The target was an NAD(P)-binding domain-containing protein from Bacteroidota. Its site combined a helical face with neighbouring strands and loops, and the binder was a 65-residue miniprotein with two helices and loops at either end. Every structure and outcome here was computed, and none was measured in an assay.

Target sequence: MKTNIQTIAVLGGGGRTGQYLIQQLLNKGLKLRVLLRNPENFQFENPLIEIIKGDAADLHTIRNLLTDCNAVISTIGQRPGEQLIARQATENILKVMSADEIKRYILVAGINIDTPSDQKGQSTLIATNWMKENYPEIQTDRQNAYTLLTQSQADWTMVRVPMIEFSAQKTEIAVDLADCPGQQITAGNIASFLIAQLSDTRFYHKSPFISNI

Starting binder: MSDFELSSSDFEFLLAFMEFDMELNKKGIKNKDLTPEQRKKRKKMKKFAFNYLNIDDDDEDLDFL

The two are predicted to dock like this:
Amino acid sequence: MKTNIQTIAVLGGGGRTGQYLIQQLLNKGLKLRVLLRNPENFQFENPLIEIIKGDAADLHTIRNLLTDCNAVISTIGQRPGEQLIARQATENILKVMSADEIKRYILVAGINIDTPSDQKGQSTLIATNWMKENYPEIQTDRQNAYTLLTQSQADWTMVRVPMIEFSAQKTEIAVDLADCPGQQITAGNIASFLIAQLSDTRFYHKSPFISNI
Amino acid sequence: MSDFELSSSDFEFLLAFMEFDMELNKKGIKNKDLTPEQRKKRKKMKKFAFNYLNIDDDDEDLDFL
Repeated sequence: MKTNIQTIAVLGGGGRTGQYLIQQLLNKGLKLRVLLRNPENFQFENPLIEIIKGDAADLHTIRNLLTDCNAVISTIGQRPGEQLIARQATENILKVMSADEIKRYILVAGINIDTPSDQKGQSTLIATNWMKENYPEIQTDRQNAYTLLTQSQADWTMVRVPMIEFSAQKTEIAVDLADCPGQQITAGNIASFLIAQLSDTRFYHKSPFISNI
Repeated sequence: MSDFELSSSDFEFLLAFMEFDMELNKKGIKNKDLTPEQRKKRKKMKKFAFNYLNIDDDDEDLDFL
């Protein structure tokens, strides 16, 4: 049974893409619980936002973050040389979602993750192989996070994005399950698509590629 | 202002860089074996590759728009 989504847990909201997501969520009047490692740099002041200070690797932080939330949206990225975060954050989120009976999980990922539905074209394969060769630990961590999603009971959608242009522009996009259809996407389009997934069931347990047309 | 407005020719150059970079790795050619100009070009293209693969790397002006 679907319920109205009124409170969203947001991870990565302090990042370059996440800021566009926060703005569009606020424009829709949604309540947000936003995880921030460093809240002092966060520029949004809005009564709809509750800030949770902490790290996604900490299970207790994730329990606090997801309290009274109906859905989870994540734009968490990885920095080279820092603790690998994809698997650990996904594991923590899924555990809390199961315990708290939260079903909807929407996340952004790179084009480098492999899925059984893929028919990756040459450009997507080149980028995937470059990642595997230069950053094999990050690649493996991201692939492990995907495996956890597929083994879970969550209604997850993993949105795979190419090169990000950090602008608010919203235009028509292409969506494809087998290969990335284009070279780039605006952060505004990413945010719009993620928010649309809150009520769209077409991509449950799927990993669409999206791009600007 | 976005640093990552990528033309079709810039994208083709990025793909060519990625293939070339993997060939250097296979040959055991390390950063120290490159000229200063080659190292600078490699570093610049690596930042575009990071954006393409959603890796947050430092530091320079490209990451703060």

At the start, the binder's helices lay against target Ile126, Trp130 and Met131, with further contacts around target Met163. Below, changed residues are always the binder's, and the partners they touch are the target's. The parent sequence means the best design up to that point.

## Mutant 1

The changes were Phe11 to Gln, Asn54 to Asp and Asp58 to Glu. Phe11, in the first helix, had rested on Ser123 and Gln183. In the tail, Asn54's backbone had hydrogen-bonded to Arg142, and Asp58 had grazed Arg79. With these adopted, the target was predicted to be held more weakly. Asp54 and Glu58 formed salt bridges with those arginines, but the binder shifted and Gln11 moved to Met163 and Gln184. The new charge pairs may not have repaid the lost aromatic packing.

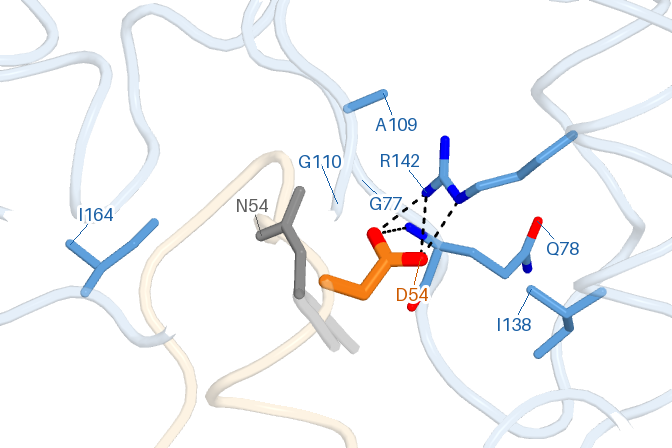
Asn54 to Asp near target Gly77, Gln78 and Arg142, with the old side chain gray, the new one orange and target residues blue. Only one of the repeated predictions is pictured each time, with dashes for its possible hydrogen bonds; the text follows the consensus of the predictions, so the two can differ.

## Mutant 2

Phe50 to Leu altered a second-helix residue that had lain against Pro80 and Tyr135. The mutant was predicted to gain affinity and became the parent sequence. Leu50 sat on Trp130 and Tyr135, and the binder repositioned, adding hydrogen bonds from its Phe4, Tyr52 and Asn54 to target Gln184, Met163 and Pro162, respectively. The smaller hydrophobic side chain probably allowed a better fit.

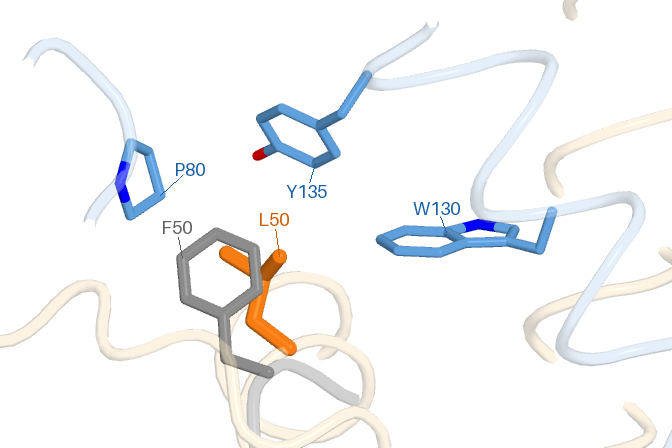
Phe50 to Leu, with target Pro80, Trp130 and Tyr135.

## Mutant 3

This mutant combined Leu6 to Phe, Asn25 to Tyr, Leu50 to Ala and Asp56 to Glu. Leu6 had touched Met163 and Gln183, with backbone bonds to Gln183 and Gln184. Asn25 had hydrogen-bonded to Glu133, Leu50 had contacted Trp130 and Tyr135, and Asp56 had paired with Arg16. Once these were made, the modelled grip was far looser. Those polar bonds disappeared as the binder moved, and Ala50 no longer reached Trp130. Any of these losses could have mattered.

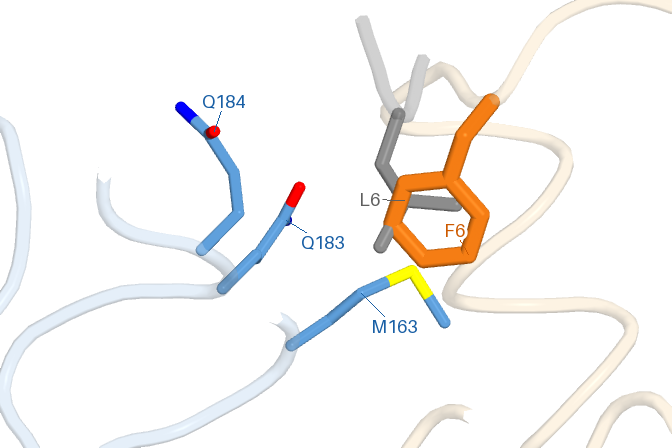
Leu6 to Phe, with target Met163, Gln183 and Gln184.

## Mutant 4

Phe17 to Trp and Asp21 to Leu, in the first helix, accompanied Ile55 to Thr. Phe17 had leaned on Trp130, Asp21 had hydrogen-bonded to it, and Ile55 had contacted Pro80 and Met131. By prediction, this was a much worse binder than the parent sequence. No reliable binding pose emerged. Leucine cannot supply aspartate's hydrogen bond and threonine offers less nonpolar surface, but the cause remained unresolved.

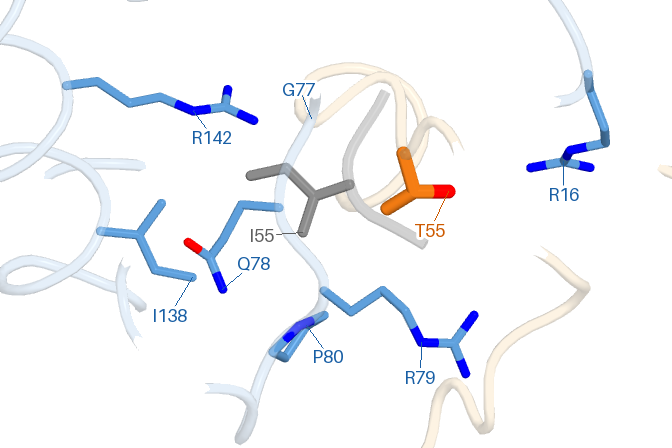
Ile55 to Thr, overlaid on the parent pose near target Pro80, Ile138 and Arg142.

## Mutant 5

Leu6 to Asn changed the N-terminal loop residue that had sat on Met163 and Gln183. With it adopted, the computed hold weakened. Asn6 found no stable partner, and binder Phe4 lost its backbone bond to Gln184. Leucine's nonpolar bulk and particular shape probably seated this loop.

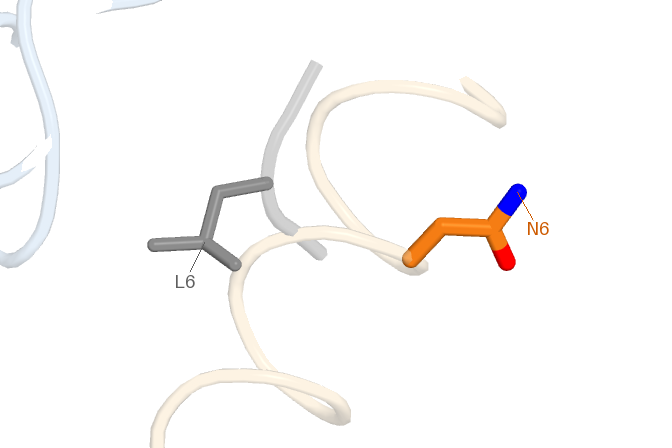
Leu6 to Asn, with the old binder overlaid on the new pose and no target residue near enough to draw.

## Mutant 6

Ala49 to Glu came with Asp59 to Ala and Leu65 to Ala. Ala49, in the second helix, had lain against Trp130. In the tail, Asp59 had brushed Arg79, and Leu65 had touched Thr75, Gly77 and Val108. The mutant was predicted to lose much affinity, and could not be placed confidently. A long, charged side chain may have crowded Trp130, although the tail changes could also have contributed.

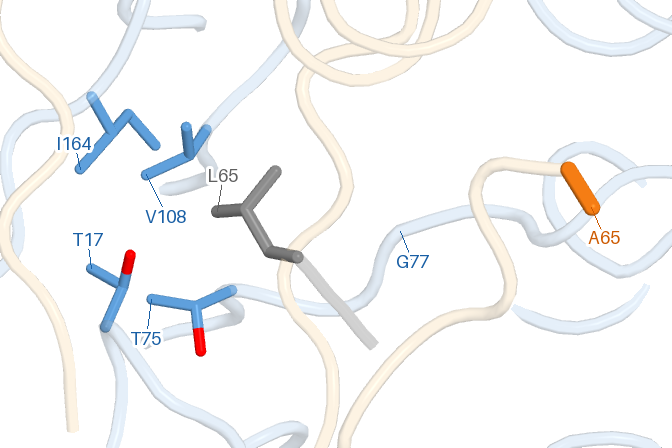
Leu65 to Ala, overlaid on the parent pose near target Thr75, Gly77 and Val108.

## Mutant 7

The changes were Glu5 to Lys, Asn25 to Lys and Lys46 to Arg. Glu5 had skimmed Glu165 and Gln184, Asn25 had hydrogen-bonded to Glu133, and Lys46 had met Trp130 and bonded to Asn134. Once they were made, the predicted grip tightened, and all were carried forward. Lys5 formed a salt bridge with Glu165, Lys25 bonded to Glu133's backbone, and Arg46 kept the earlier contacts. Positive charge near the two glutamates plausibly helped, though no change was tested alone.

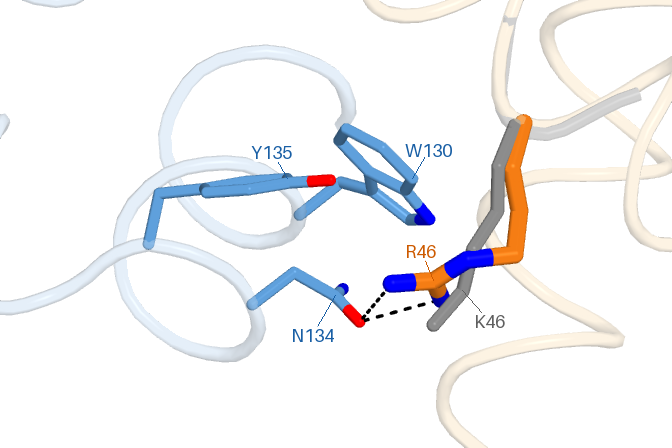
Lys46 to Arg, with target Trp130, Asn134 and Tyr135.

## Mutant 8

Phe4 to His was joined by Ala49 to Lys and Asp63 to Glu. Phe4 had contacted Met163 and made a backbone bond to Gln184, Ala49 had adjoined Trp130, and Asp63 had lacked a steady partner. This was computed to be a far poorer binder, with no dependable pose. Both charged replacements for Ala49 had now fared alike, suggesting limited room there, though neither was isolated.

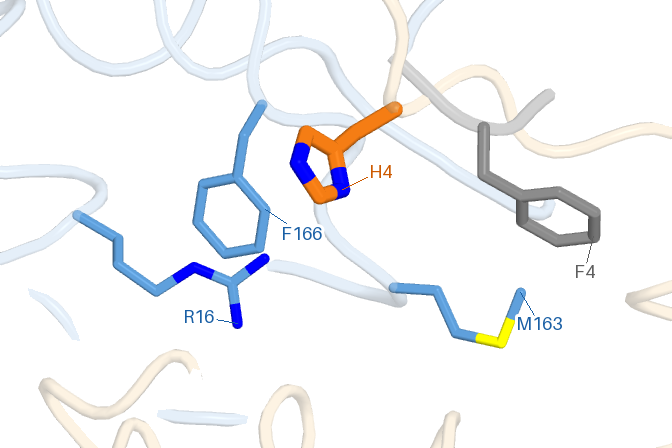
Phe4 to His, with target Arg16, Met163 and Phe166.

## Mutant 9

Asp21 to Gly removed the first-helix side chain that had hydrogen-bonded to Trp130. With this change adopted, the predicted hold was much weaker. Gly21 made no lasting contact, and a new bond from binder Arg46 to Tyr135 did not compensate. The lost bond, probably to the indole NH, was a likely cause, and glycine may also have loosened the helix.

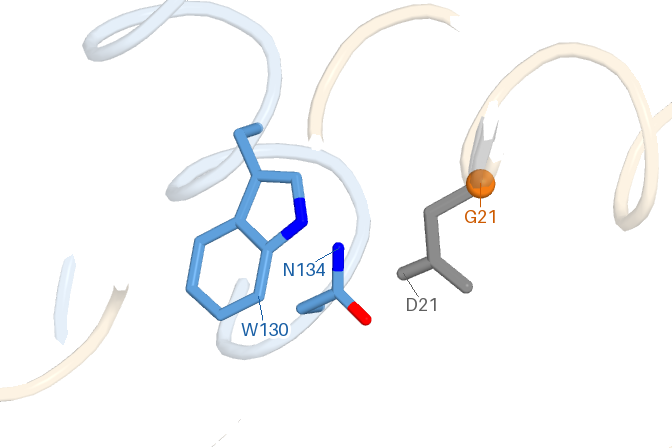
Asp21 to Gly, with target Trp130 and Asn134.

## Mutant 10

This mutant carried Arg46 to His, Tyr52 to Phe and Phe64 to Tyr. Arg46 had engaged Trp130 and Asn134. Tyr52 had nestled against Ile111, Ala127 and Met163, pairing backbones with the last, while Phe64 had grazed target Gly15. Predicted affinity fell steeply. His46 bonded to Tyr135 instead of Asn134, Phe52 lost the backbone pairing, and binder Phe4 and Leu6 lost backbone bonds to Gln184 and Gln183. The shifted pose seemed to disturb several anchors together.

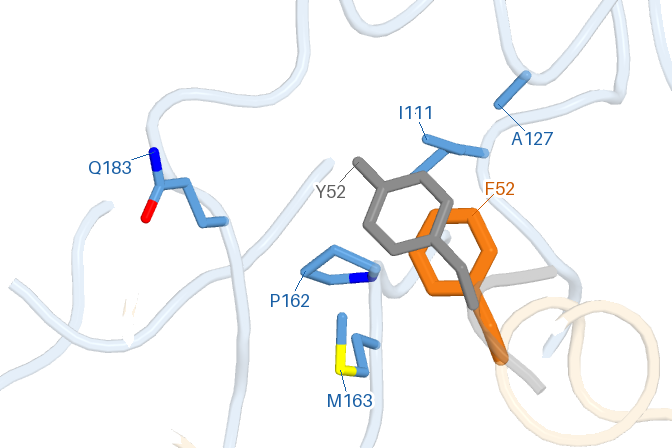
Tyr52 to Phe, with target Ile111, Ala127, Pro162, Met163 and Gln183.

## Mutant 11

The changes were Lys5 to Val, Asp21 to Lys, Leu50 to Trp and Leu53 to Val. Lys5 had paired with Glu165. The other three had all touched Trp130, with Leu50 also reaching Tyr135 and Leu53 reaching Asn112, Ala127 and Met131. Once these were made, the modelled grip was far looser, and the binder's placement was uncertain. Losing Asp21 might have sufficed, but the leucine changes could also have spoiled the fit.

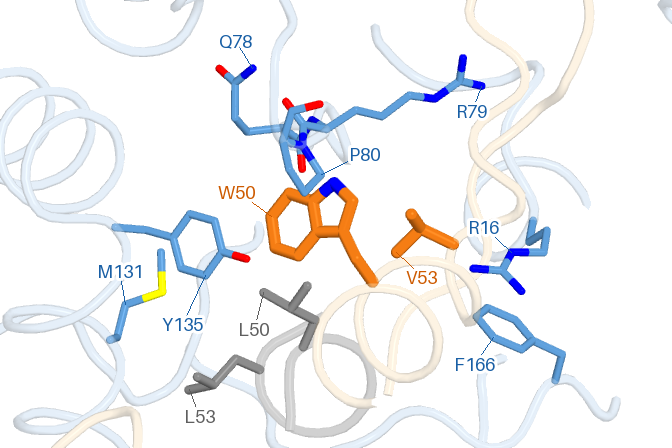
Leu53 to Val and Leu50 to Trp, overlaid on the parent pose near target Pro80, Met131 and Tyr135.

## Mutant 12

Leu15 to Asp and Phe17 to Tyr, in the first helix, came with Asp56 to Thr. Leu15 had covered Ser123 and Ile126, Phe17 had brushed Trp130, and Asp56 had paired with Arg16. The mutant was predicted to be a much worse binder. Asp15 gained a hydrogen bond to Ser123 but put a charge against nonpolar Ile126, and Thr56 gave up the salt bridge. Either may have driven the accompanying shift in pose.

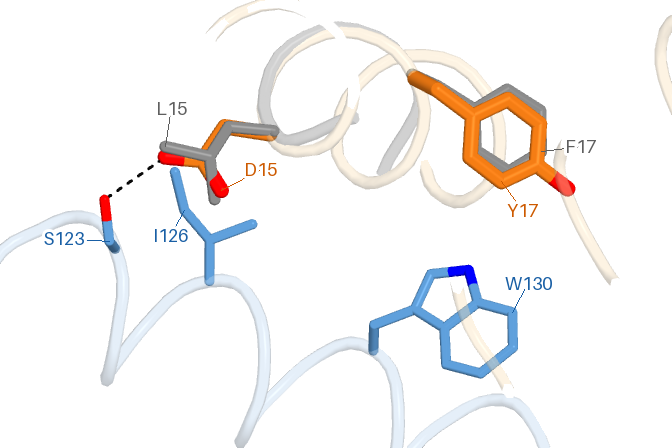
Leu15 to Asp and Phe17 to Tyr, with target Ser123, Ile126 and Trp130.

## Mutant 13

Phe4 to Tyr, Leu50 to Phe, Asp59 to Glu and Leu65 to Pro were combined. Phe4 had engaged Met163 and Gln184, and Leu50 had engaged Trp130 and Tyr135. Asp59 had skimmed Arg16 and Arg79, while Leu65 had no steady contact in this parent. With these adopted, the computed hold was far weaker. The binder moved and Tyr4 only grazed the target. Phe50 kept both partners, but it reversed an earlier gain, making it a plausible contributor.

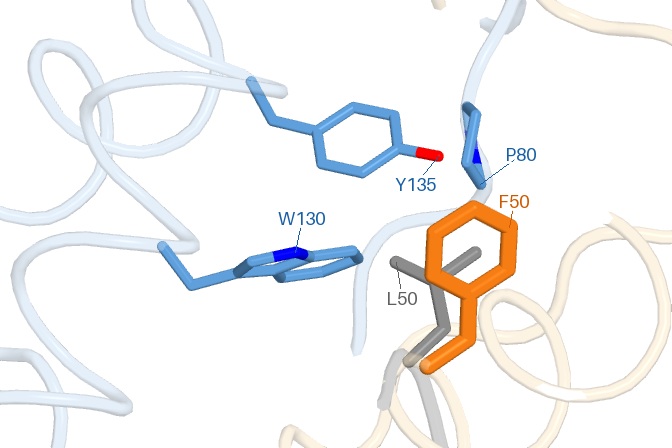
Leu50 to Phe, with target Pro80, Trp130 and Tyr135.

## Mutant 14

The changes were Glu19 to Asp, Phe48 to Asn and Glu60 to Lys. Glu19 had touched Ile126, Phe48 had rested on Met163, and Glu60 had no regular partner. The mutant was expected to lose affinity. Asp19 kept its contact and Lys60's backbone bonded to Arg79, but Asn48 left Met163, and binder Phe4 and Leu6 lost backbone bonds. Reduced nonpolar cover on Met163 may have been responsible.

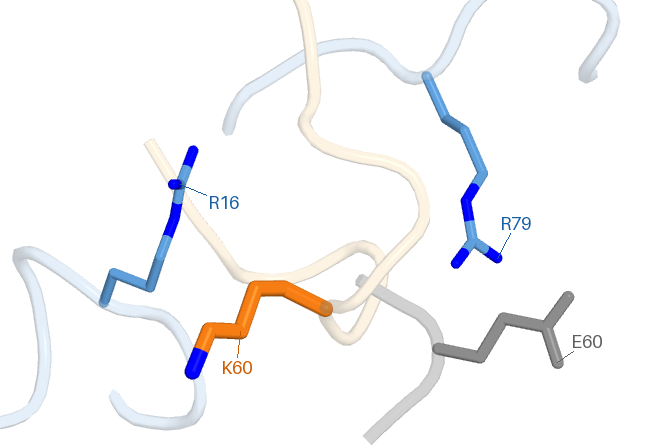
Glu60 to Lys, with target Arg16 and Arg79.

## Mutant 15

Leu6 to Ile accompanied Phe11 to Gly and Leu62 to Gly. Leu6 had engaged Met163, Gln183 and Gln184, Phe11 had covered Ser123 and Gln183, and Leu62 had lain on Arg16. Once these were made, the predicted grip loosened greatly. In the shifted pose, Ile6 touched Met163 and Glu165 without the old backbone bonds, and the glycines contributed little contact. Removing two large nonpolar side chains probably cost packing.

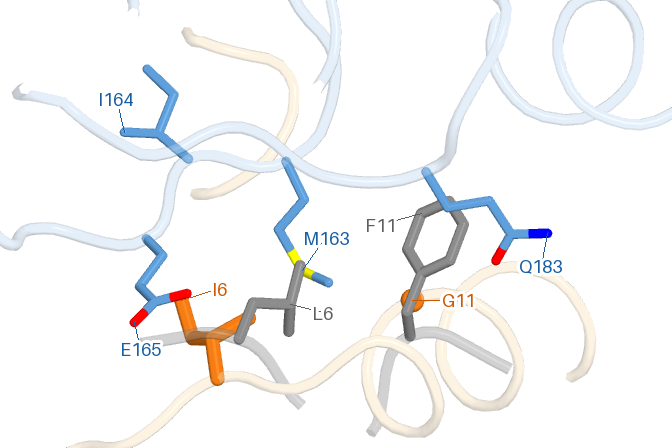
Leu6 to Ile and Phe11 to Gly, with the old binder overlaid on the new pose near target Met163, Glu165 and Gln183.

## Mutant 16

This mutant had Asp3 to Asn, Phe4 to Tyr, Ser8 to Asp and Asn51 to Ala. Asp3 had skimmed Glu165, Phe166 and Ser167, and Phe4 had engaged Met163 and Gln184. Ser8 and Asn51 had brushed Gln183 and Met163, respectively. It was predicted to be a better binder and became the parent sequence. Asp8 hydrogen-bonded to Gln183, binder Tyr52 also reached that residue, and Tyr4 kept the backbone bond to Gln184. These contacts, and less negative charge beside Glu165, may have helped jointly.

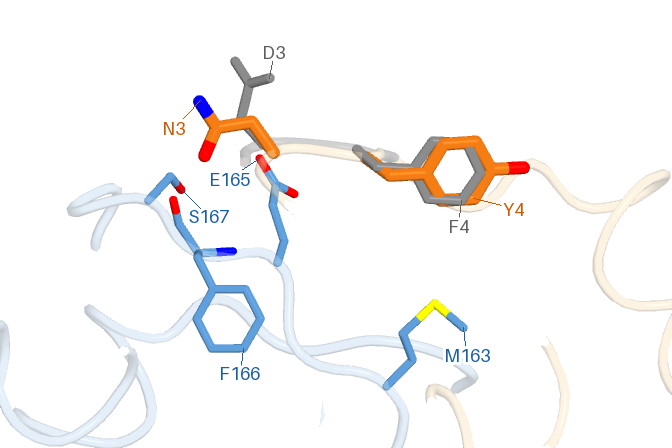
Phe4 to Tyr and Asp3 to Asn, with target Met163, Glu165, Phe166 and Ser167.

## Mutant 17

Asp61 to Ala changed a tail residue with no steady contact. With it adopted, the target was predicted to be held about equally tightly, and the parent sequence was kept. Ala61 also lacked a partner, suggesting that this side chain mattered little.

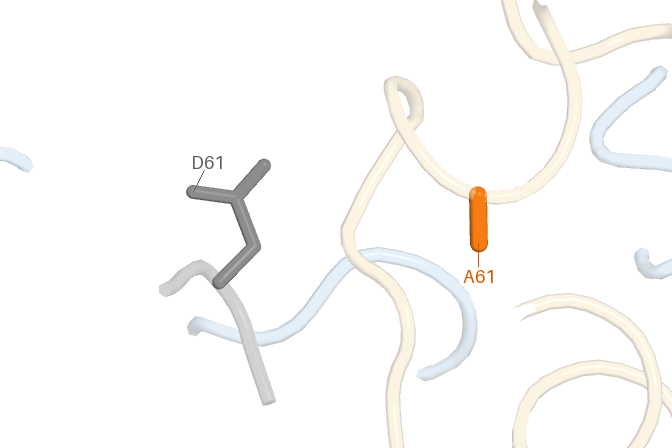
Asp61 to Ala, with the old binder overlaid on the new pose and no target residue near enough to draw.

## Mutant 18

The changes were Ser2 to Glu, Lys26 to Arg and Asp63 to Tyr. Ser2 had paired backbones with Phe166, Lys26 had grazed Glu133, and Asp63 had formed a salt bridge with Arg37. The mutant roughly kept the parent's predicted affinity and was not carried forward. Glu2 retained the backbone bond and added a salt bridge to Arg16, while Arg26 and Tyr63 had no steady partners. One charge pair may have offset the other.

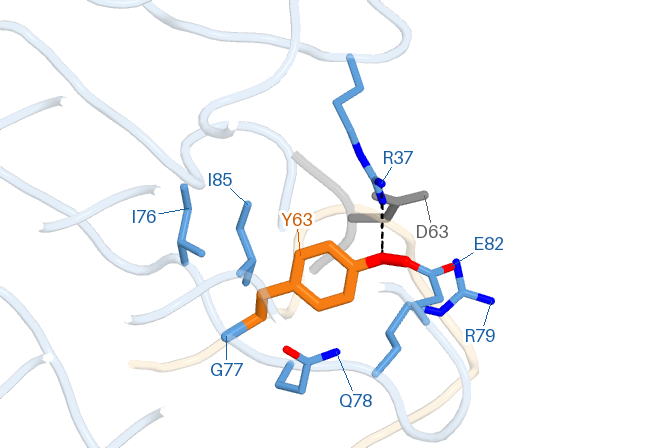
Asp63 to Tyr, with the old binder overlaid on the new pose near target Arg37, Arg79 and Glu82.

## What the predictions favored

The best design was mutant 16, which also carried the changes from mutants 2 and 7. It was predicted to bind far better than the start, with a confidently modelled interface.

Final binder: MSNYKLSDSDFEFLLAFMEFDMELKKKGIKNKDLTPEQRKKRKKMRKFALAYLNIDDDDEDLDFL

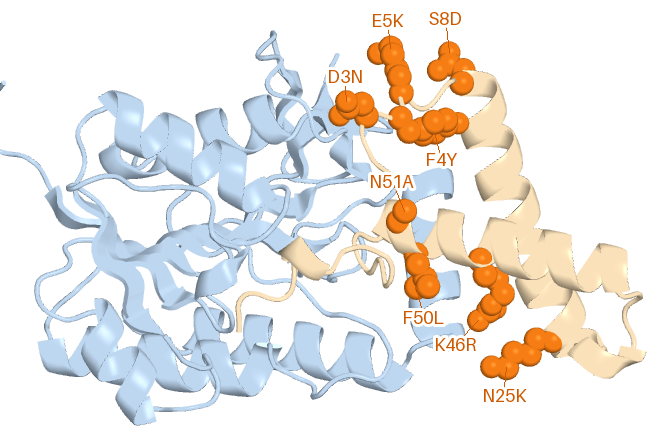
The final complex, with the target pale blue, the binder pale orange and side chains that differ from the start as orange spheres.

The predictions favored a close, mostly nonpolar fit to the target's helical face. Binder Leu15 and Met18 covered Ile126, while Met18, Met22, Ala49, Leu50 and Leu53 surrounded Trp130. Single changes supported leucine over phenylalanine at binder position 50, and keeping Asp21 as a hydrogen-bond partner for Trp130.

Around target Met163, Gln183 and Gln184, the models favored binder Leu6, also supported by a single change, along with aromatic Phe11, Phe48 and Tyr52 and backbone hydrogen bonds. Grouped changes suggested positive or neutral side chains near target Glu133 and Glu165, and a hydrogen-bonding one at binder position 8. The acidic tail paired with target Arg16 and Arg37, but extra salt bridges did not guarantee a predicted gain.

The predictions argued most directly against glycine at binder position 21 and asparagine at 6. On the weaker evidence of grouped changes, they also disfavored long charged residues at 49, shrinking the side chain at 53, and polar or tiny replacements at 11, 15 and 48.